Interviewer: The target is a peptidoglycan binding-like domain-containing protein from Streptomyces, possibly just one domain of it, and the binder is a nanobody.

Target sequence: MRDPTAPPALGRGDRGPDVVELELRLTQLGLYGRQPRGTYNEGVEDAVMRYQWTRGIRPDDYGVYDAETRQRLESETTAP

Starting nanobody: QVQLVESVGGLVQPGDSLRLSCAASGPTSRIPMTAWFRQVPGKEREFVSHIDRSDDTYYADSVEGRFTISRDSAKRTVYLQMNTLAPEDTAAYYCAALVRIPLGPGTYIIKPSWGQGTLVTVSS

The predicted pose of the binder on its target:
């Protein structure tokens, strides 16, 4: 059963402030170089894949910002 | 499907250089990025370097400045140039790719494909 208080995963096609936050956190690590637009496009997907690989995260679906990836990224970055 | 074949590694001395290659076959247009990993026996496989489709490169801190990843698209081959090798670089080196696997019109999943690995030994 999912924890109903956990933020939902983000993936291709998602939009909004959660995607902006993701873009900004990846930028802090040098893994994303575009201005944040709040759209989970191919560029955001690629940046999430880079993060997952460089950290040894082995997700069920690469390029999806899942709970494990979020927890790890938030532990290494500051809230923008 | 995508298959990856690494060059033969080797036994070298500290300070030596070695270049590994990773030849890809199959639908290589489906590869957003290719990477090198390494594994010392008894330890987890660790990231070394990756190169994406735009030739943007990234390196683990332990190898930055000594290792260089590059691509020859005409040969469908990615290289890892390893300079100033030290005994701590001894490991099995694996080429890997993230591959988009189509599931239907406009849909895909992304899964890794791994080479067989090749041993690099730097004597002490």
């Amino acid at each position: 059963m999912r924890d109903p208080t956990a933020p939902p995963a983000l993936g291709r096609g998602d939009r909004g402030p959660d995607v902006v936050e993701l873009e900004l956190r990846l930028t802090q690590l040098g893994l994303y170089g575009r201005q944040p637009r709040g759209t989970y496009n191919e560029g955001v997907e690629d940046a999430v894949m880079r993060y997952q690989w460089t950290r040894g995260i082995r997700p069920d679906d690469y390029g999806v910002y899942d709970a494990e990836t979020r927890q790890r990224l938030e532990s290494e970055t500051t809230a923008p | 499907q995508v298959q990856l074949v690494e060059s033969v590694g080797g036994l070298v001395q500290p300070g030596d250089s070695l270049r590994l290659s990773c030849a890809a076959s199959g639908p290589t247009s489906r590869i957003p990025m290719t990477a090198w990993f390494r594994q010392v026996p008894g330890k987890e496989r660790e990231f070394v370097s990756h190169i994406d489709r735009s030739d943007d490169t990234y390196y683990a801190d332990s190898v930055e400045g000594r290792f260089t990843i590059s691509r020859d698209s005409a040969k469908r081959t990615v290289y890892l140039q390893m300079n100033t090798l030290a005994p701590e670089d001894t490991a099995a080196y694996y080429c890997a790719a993230l591959v988009r696997i189509p599931l239907g019109p406009g849909t895909y999943i992304i899964k890794p494909s791994w080479g067989q690995g090749t041993l690099v030994t730097v004597s002490s």

Where do they meet?

Designer: Mainly on a helical face of the target. E42, E45 and D46 form an acidic patch, followed by M49, R50, W53 and T54. The target's loops add R12, L31, R58, D60, D61 and Y62. All three CDRs and some framework residues face this surface. Numbering runs sequentially along each chain, without an antibody scheme. The structures and binding effects here are computed predictions, not measurements.

Interviewer: With the starting nanobody as the parent sequence, what does L98W do in CDR3?

Designer: It is predicted to destabilize the complex. The binder's L98 lies against the target's M49, W53 and Y62. Tryptophan keeps M49 and W53 but loses Y62, and the binder's P32 also comes away from M49. The larger ring may fit this hydrophobic patch poorly and shift its neighbours. Leucine stays.

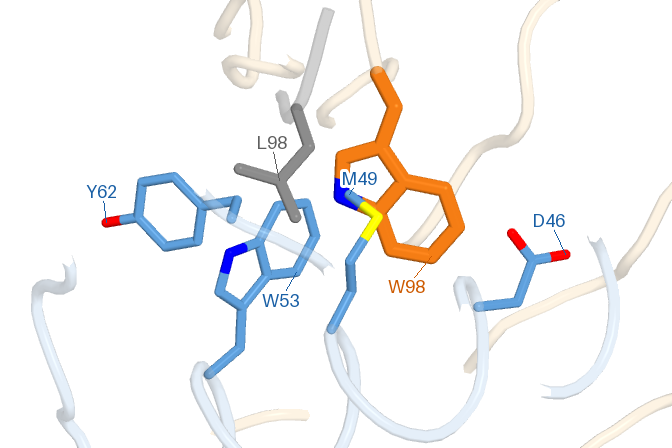
L98W is shown with target D46, M49, W53 and Y62, with the old side chain in gray, the new one in orange and target residues in blue. Here and below, any dashes link polar atoms that lie close in one sampled model; the text follows the consensus of the predictions, so the two can differ.

Interviewer: What about L98I/R100E, both in CDR3?

Designer: That pair is predicted to destabilize the complex severely, and it is dropped. The parent's R100 forms salt bridges with the target's E42, E45 and D46. The variant has no reliable pose, so its contacts are unknown. Glutamate could be repelled by that acidic patch, but isoleucine also changes the shape at 98, and the effects can't be separated.

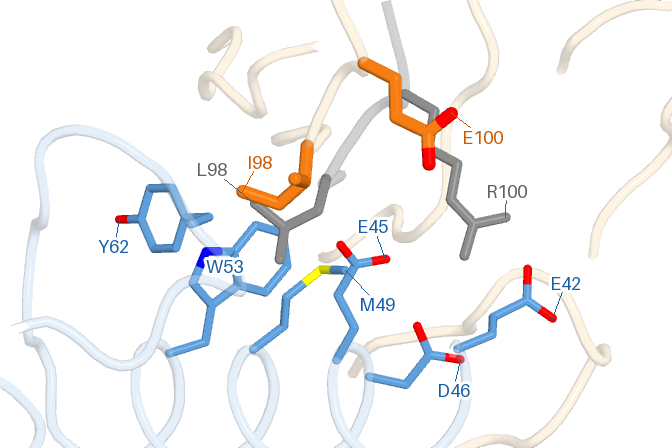
L98I/R100E is shown with target E42, E45, D46, M49, W53 and Y62.

Interviewer: And L98V on its own?

Designer: Valine is predicted to destabilize the complex, again without a dependable pose. It is shorter than leucine and branches next to the backbone, so it may not span the target's M49, W53 and Y62. The parent sequence is unchanged.

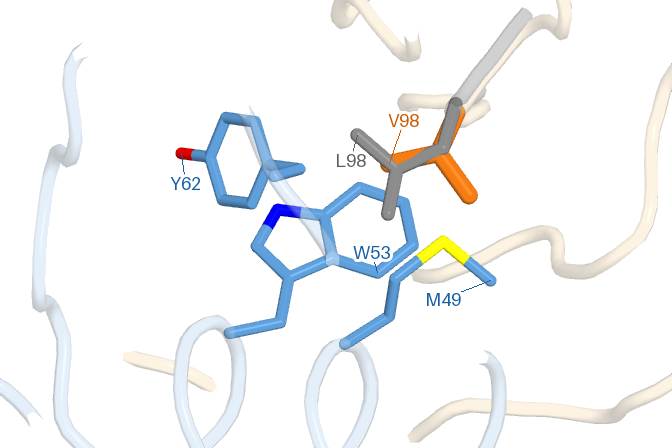
L98V is shown with target M49, W53 and Y62.

Interviewer: How does D52M in CDR2 fare?

Designer: It is predicted to stabilize the complex. The binder's D52 has a salt bridge to the target's R50, whereas methionine rests against both D46 and R50. The hydrogen bond to R50 passes from the binder's Y58 to its H50, and Y58 settles against the target's T54. Plausibly, a flexible neutral chain packs well here and removes a negative charge near D46, outweighing the lost salt bridge. D52M joins the parent sequence.

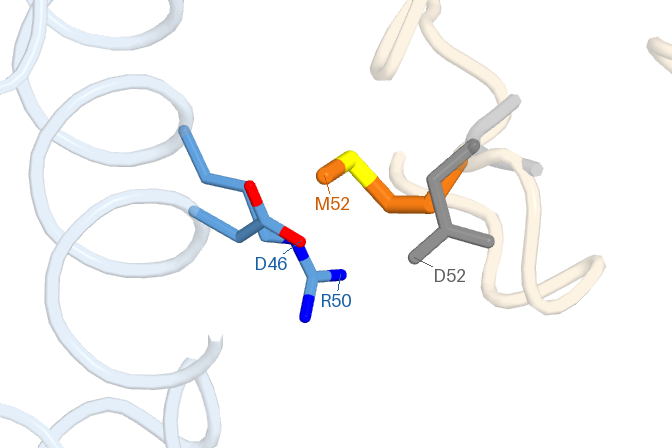
D52M is shown with target D46 and R50.

Interviewer: On that parent, what happens with L98I/R100L?

Designer: The prediction is a strongly destabilized complex, with no pose to trust. Leucine at 100 cannot make arginine's salt bridges to the target's acidic patch, which may contribute. But L98I is present here too, so the loss can't be assigned to either mutation. Neither is kept.

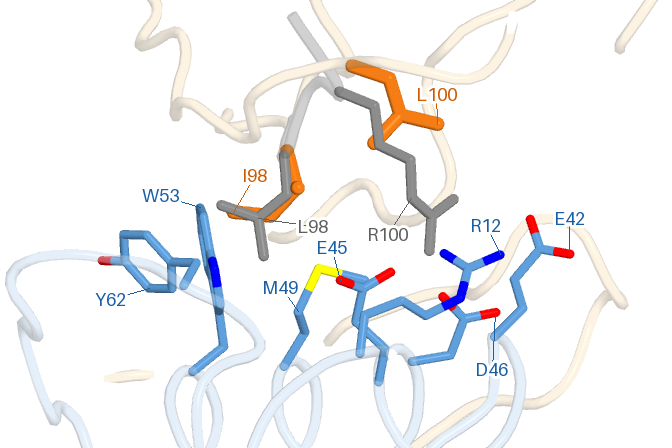
L98I/R100L is shown with target R12, E42, E45, D46, M49, W53 and Y62.

Interviewer: What does P32W/R100Y do, spanning CDR1 and CDR3?

Designer: It is predicted to destabilize the complex greatly. The binder's P32 touches the target's M49, and tryptophan adds E42 to that. Tyrosine at 100 finds no lasting contact, so the salt bridges from that position disappear. The binder's H50 also loses its hydrogen bond to the target's R50. Leaving the acidic patch without that positive partner is a likely cost, though the tryptophan may share responsibility. The parent stands.

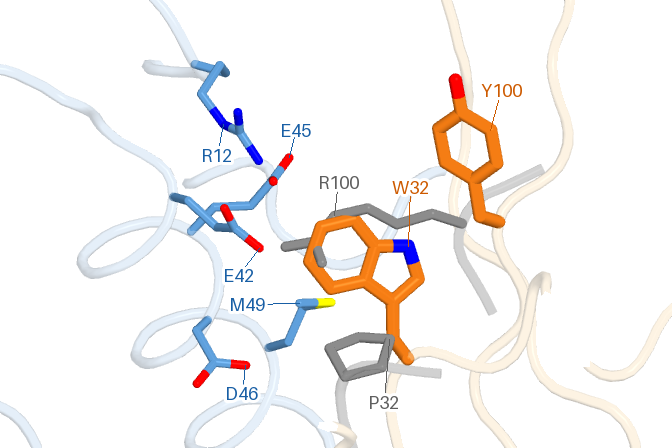
P32W/R100Y is shown with target R12, E42, E45, D46 and M49.

Interviewer: And M52H/Y58F in CDR2?

Designer: Predicted stability is essentially unchanged. Histidine at 52 hydrogen-bonds to the target's D46 but gives up methionine's contact with R50. Phenylalanine at 58 keeps the target's T54 and loses L31. With small shifts elsewhere, gains and losses may cancel. The parent sequence retains M52 and Y58.

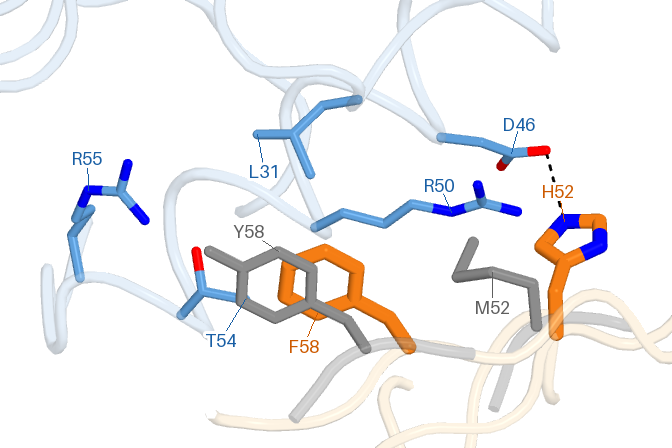
M52H/Y58F is shown with target L31, D46, R50, T54 and R55.

Interviewer: What comes of A96E/I110L in CDR3?

Designer: Together they are predicted to destabilize the complex sharply, and both are discarded. In the parent, A96 sits against the target's W53, and I110 against E45 and Y62. No convincing pose emerges for the variant. Glutamate may be too large and charged for the space beside W53, or leucine may be the wrong shape at 110.

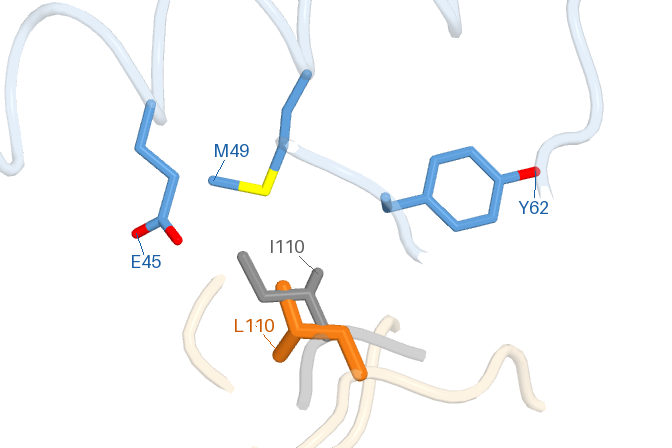
I110L, one mutation of the pair, is shown with target E45, M49 and Y62.

Interviewer: What about P32I in CDR1?

Designer: This one is predicted to destabilize the complex. Isoleucine touches the target's M49 just as proline does. Elsewhere, the binder's R100 loses its salt bridge to D46 and its packing against E42, and the binder's Y58 leaves L31. Isoleucine may disturb the neighbouring loops while offering nothing to the acidic patch. It isn't carried forward.

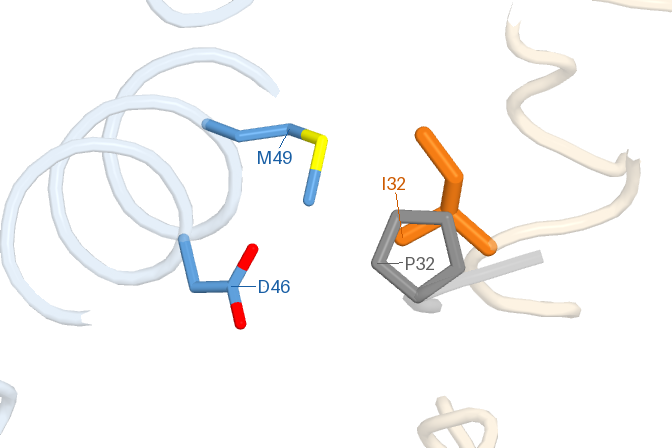
P32I is shown with target D46 and M49.

Interviewer: How does P32R/M33I, in the same loop, compare?

Designer: The pair is predicted to stabilize the complex. Arginine at 32 keeps the contact with the target's M49 and forms salt bridges with E42, E45 and D46, although it also comes near the positive R12. The binder's R100 withdraws from E42 and R12. Isoleucine at 33 touches the target's M49, R50 and W53, as methionine does, and the backbone of the binder's I110 gains hydrogen bonds to D61 and Y62. The new charge pairing is an attractive explanation, but M33I may contribute. Both enter the parent sequence.

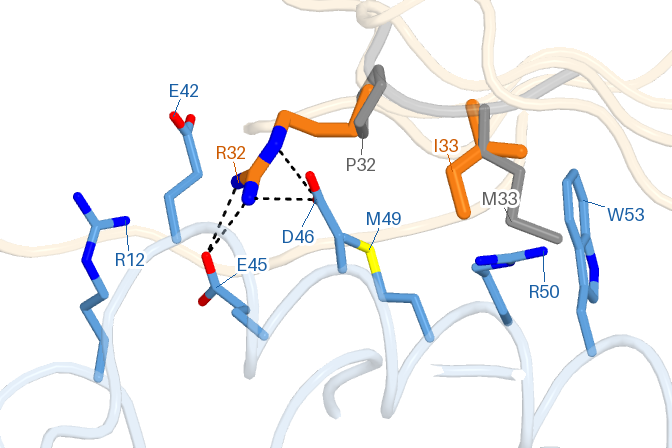
P32R/M33I is shown with target R12, E42, E45, D46, M49, R50 and W53.

Interviewer: From there, what does R32F do?

Designer: It is predicted to destabilize the complex heavily, and the pose becomes uncertain. Phenylalanine could in principle lie against the target's M49, but it cannot pair with E42, E45 or D46. Because this is a single mutation, it suggests that arginine matters in this parent, probably through its charge and reach. R32 stays.

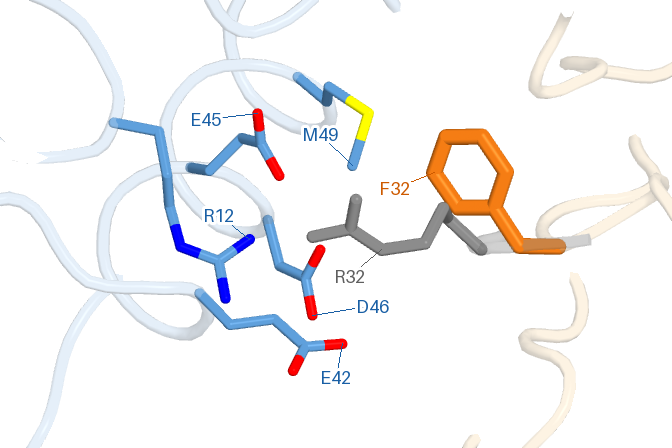
R32F is shown with target R12, E42, E45, D46 and M49.

Interviewer: And H50D in CDR2?

Designer: Aspartate is predicted to stabilize the complex. The binder's H50 packs against and hydrogen-bonds to the target's R50. D50 makes a salt bridge to that arginine, and also touches and hydrogen-bonds to the target's W53. Around it, the binder's F47 reaches W53, while its Y58 and the backbone of its D56 engage R50. The binder's A96 loosens from W53. A carboxylate seems well placed here to serve both the arginine and the tryptophan's ring NH. H50D is added to the parent sequence.

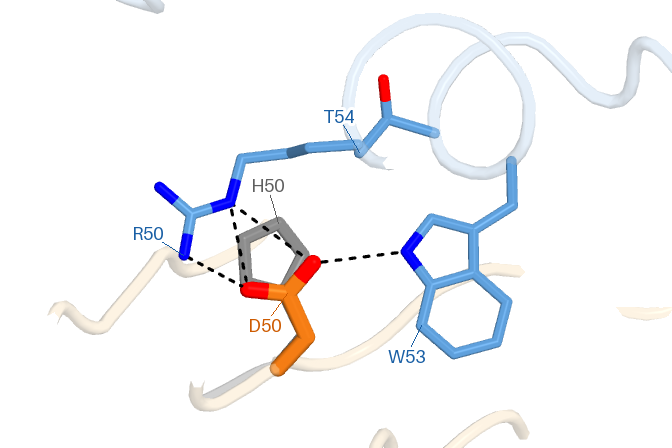
H50D is shown with target R50, W53 and T54.

Interviewer: What is the effect of R53G, also in CDR2?

Designer: It is predicted to leave stability about where it is. The binder's R53 has a salt bridge to the target's E42, and glycine makes no persistent contact. That bridge may be dispensable because the binder's R32 also pairs with E42. With no gain, the parent keeps R53.

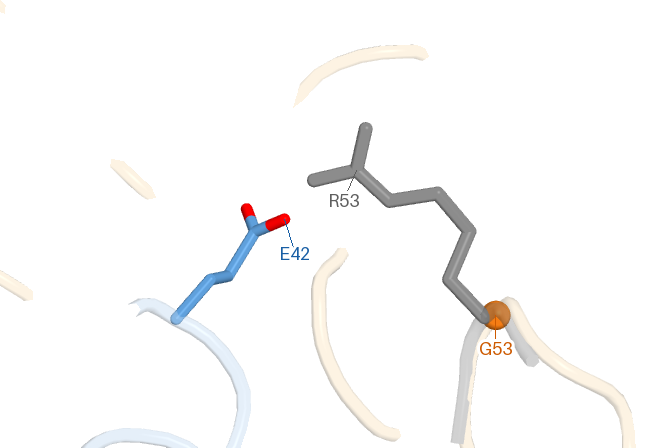
R53G is shown with target E42.

Interviewer: What about I109T in CDR3?

Designer: The complex is predicted to be about as stable as before. Isoleucine leans on the target's D61, and threonine hydrogen-bonds to it instead. Meanwhile the backbone of the binder's I110 loses its own hydrogen bond to D61, so this looks like an even exchange. I109 remains.

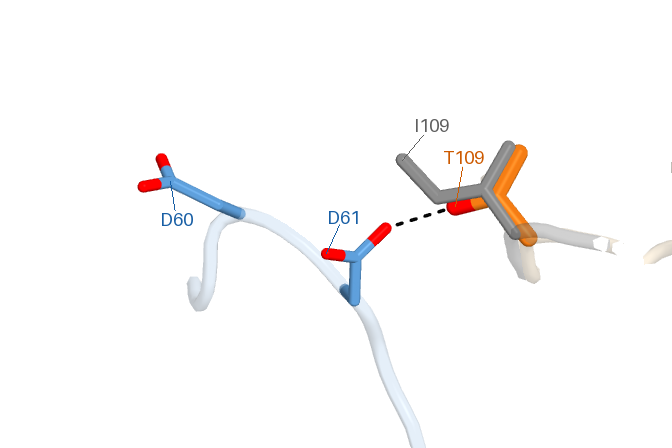
I109T is shown with target D60 and D61.

Interviewer: And A96V?

Designer: Its predicted effect on stability is negligible. The binder's A96 only grazes the target's W53, while valine packs against it. There is evidently room, but the extra contact may add little to a ring that is already well covered. Alanine is retained.

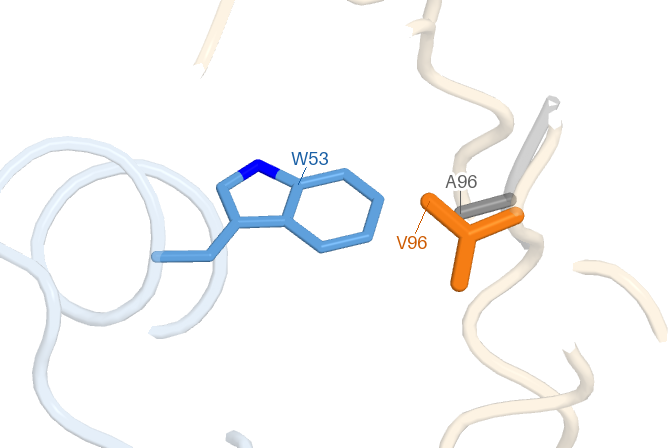
A96V is shown with target W53.

Interviewer: How does L98F turn out?

Designer: Phenylalanine is predicted to destabilize the complex. It holds the target's W53 and Y62 but loses M49. The binder's R32 also loses its salt bridge to E42, its A35 leaves W53, and its D50 no longer packs against R50. As with tryptophan, the ring covers only part of leucine's patch and seems to displace other contacts. It is not kept.

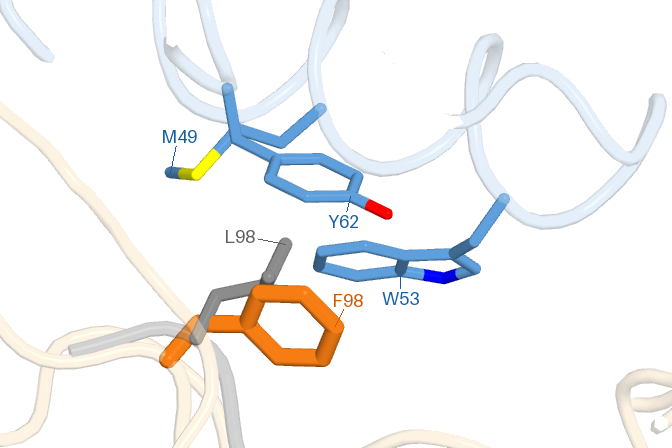
L98F is shown with target M49, W53 and Y62.

Interviewer: Which design comes out best overall?

Designer: The one carrying P32R/M33I/H50D/D52M. It is predicted to stabilize the complex greatly relative to the start, and its modelled interface is confident.

Final nanobody: QVQLVESVGGLVQPGDSLRLSCAASGPTSRIRITAWFRQVPGKEREFVSDIMRSDDTYYADSVEGRFTISRDSAKRTVYLQMNTLAPEDTAAYYCAALVRIPLGPGTYIIKPSWGQGTLVTVSS

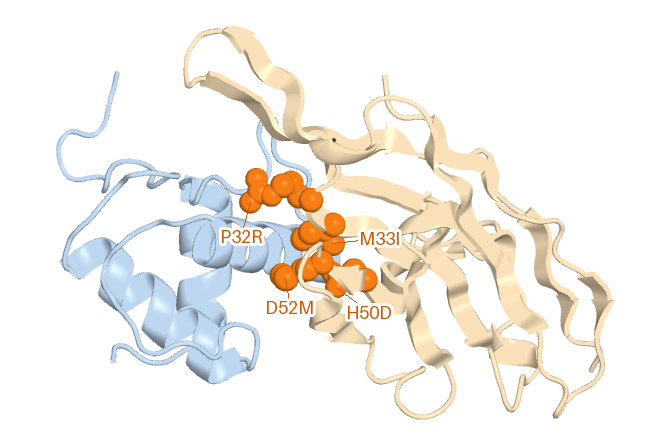
The whole final complex is shown with the target in pale blue, the binder in pale orange and the side chains that differ from the start as orange spheres.

Interviewer: So what does this target want from a binder?

Designer: The predictions favor a long, positive side chain facing the target's E42, E45 and D46, supplied here by the binder's R32. They favor aspartate at binder position 50, meeting the target's R50 and W53, and a neutral residue such as methionine over aspartate at 52. At 98 they favor leucine, which spans the target's M49, W53 and Y62. The binder's I33, A35, F37 and F47 complete the hydrophobic cover of W53, and its I110 joins the target's D61 and Y62 through backbone hydrogen bonds.

Binder positions 53 and 109 tolerate the changes tried, and 96 accepts valine, all without predicted benefit. The predictions argue against aromatic rings or valine at 98, and against isoleucine or phenylalanine at 32. Replacing R100 or introducing A96E/I110L also looks risky, although that evidence comes only from paired mutations.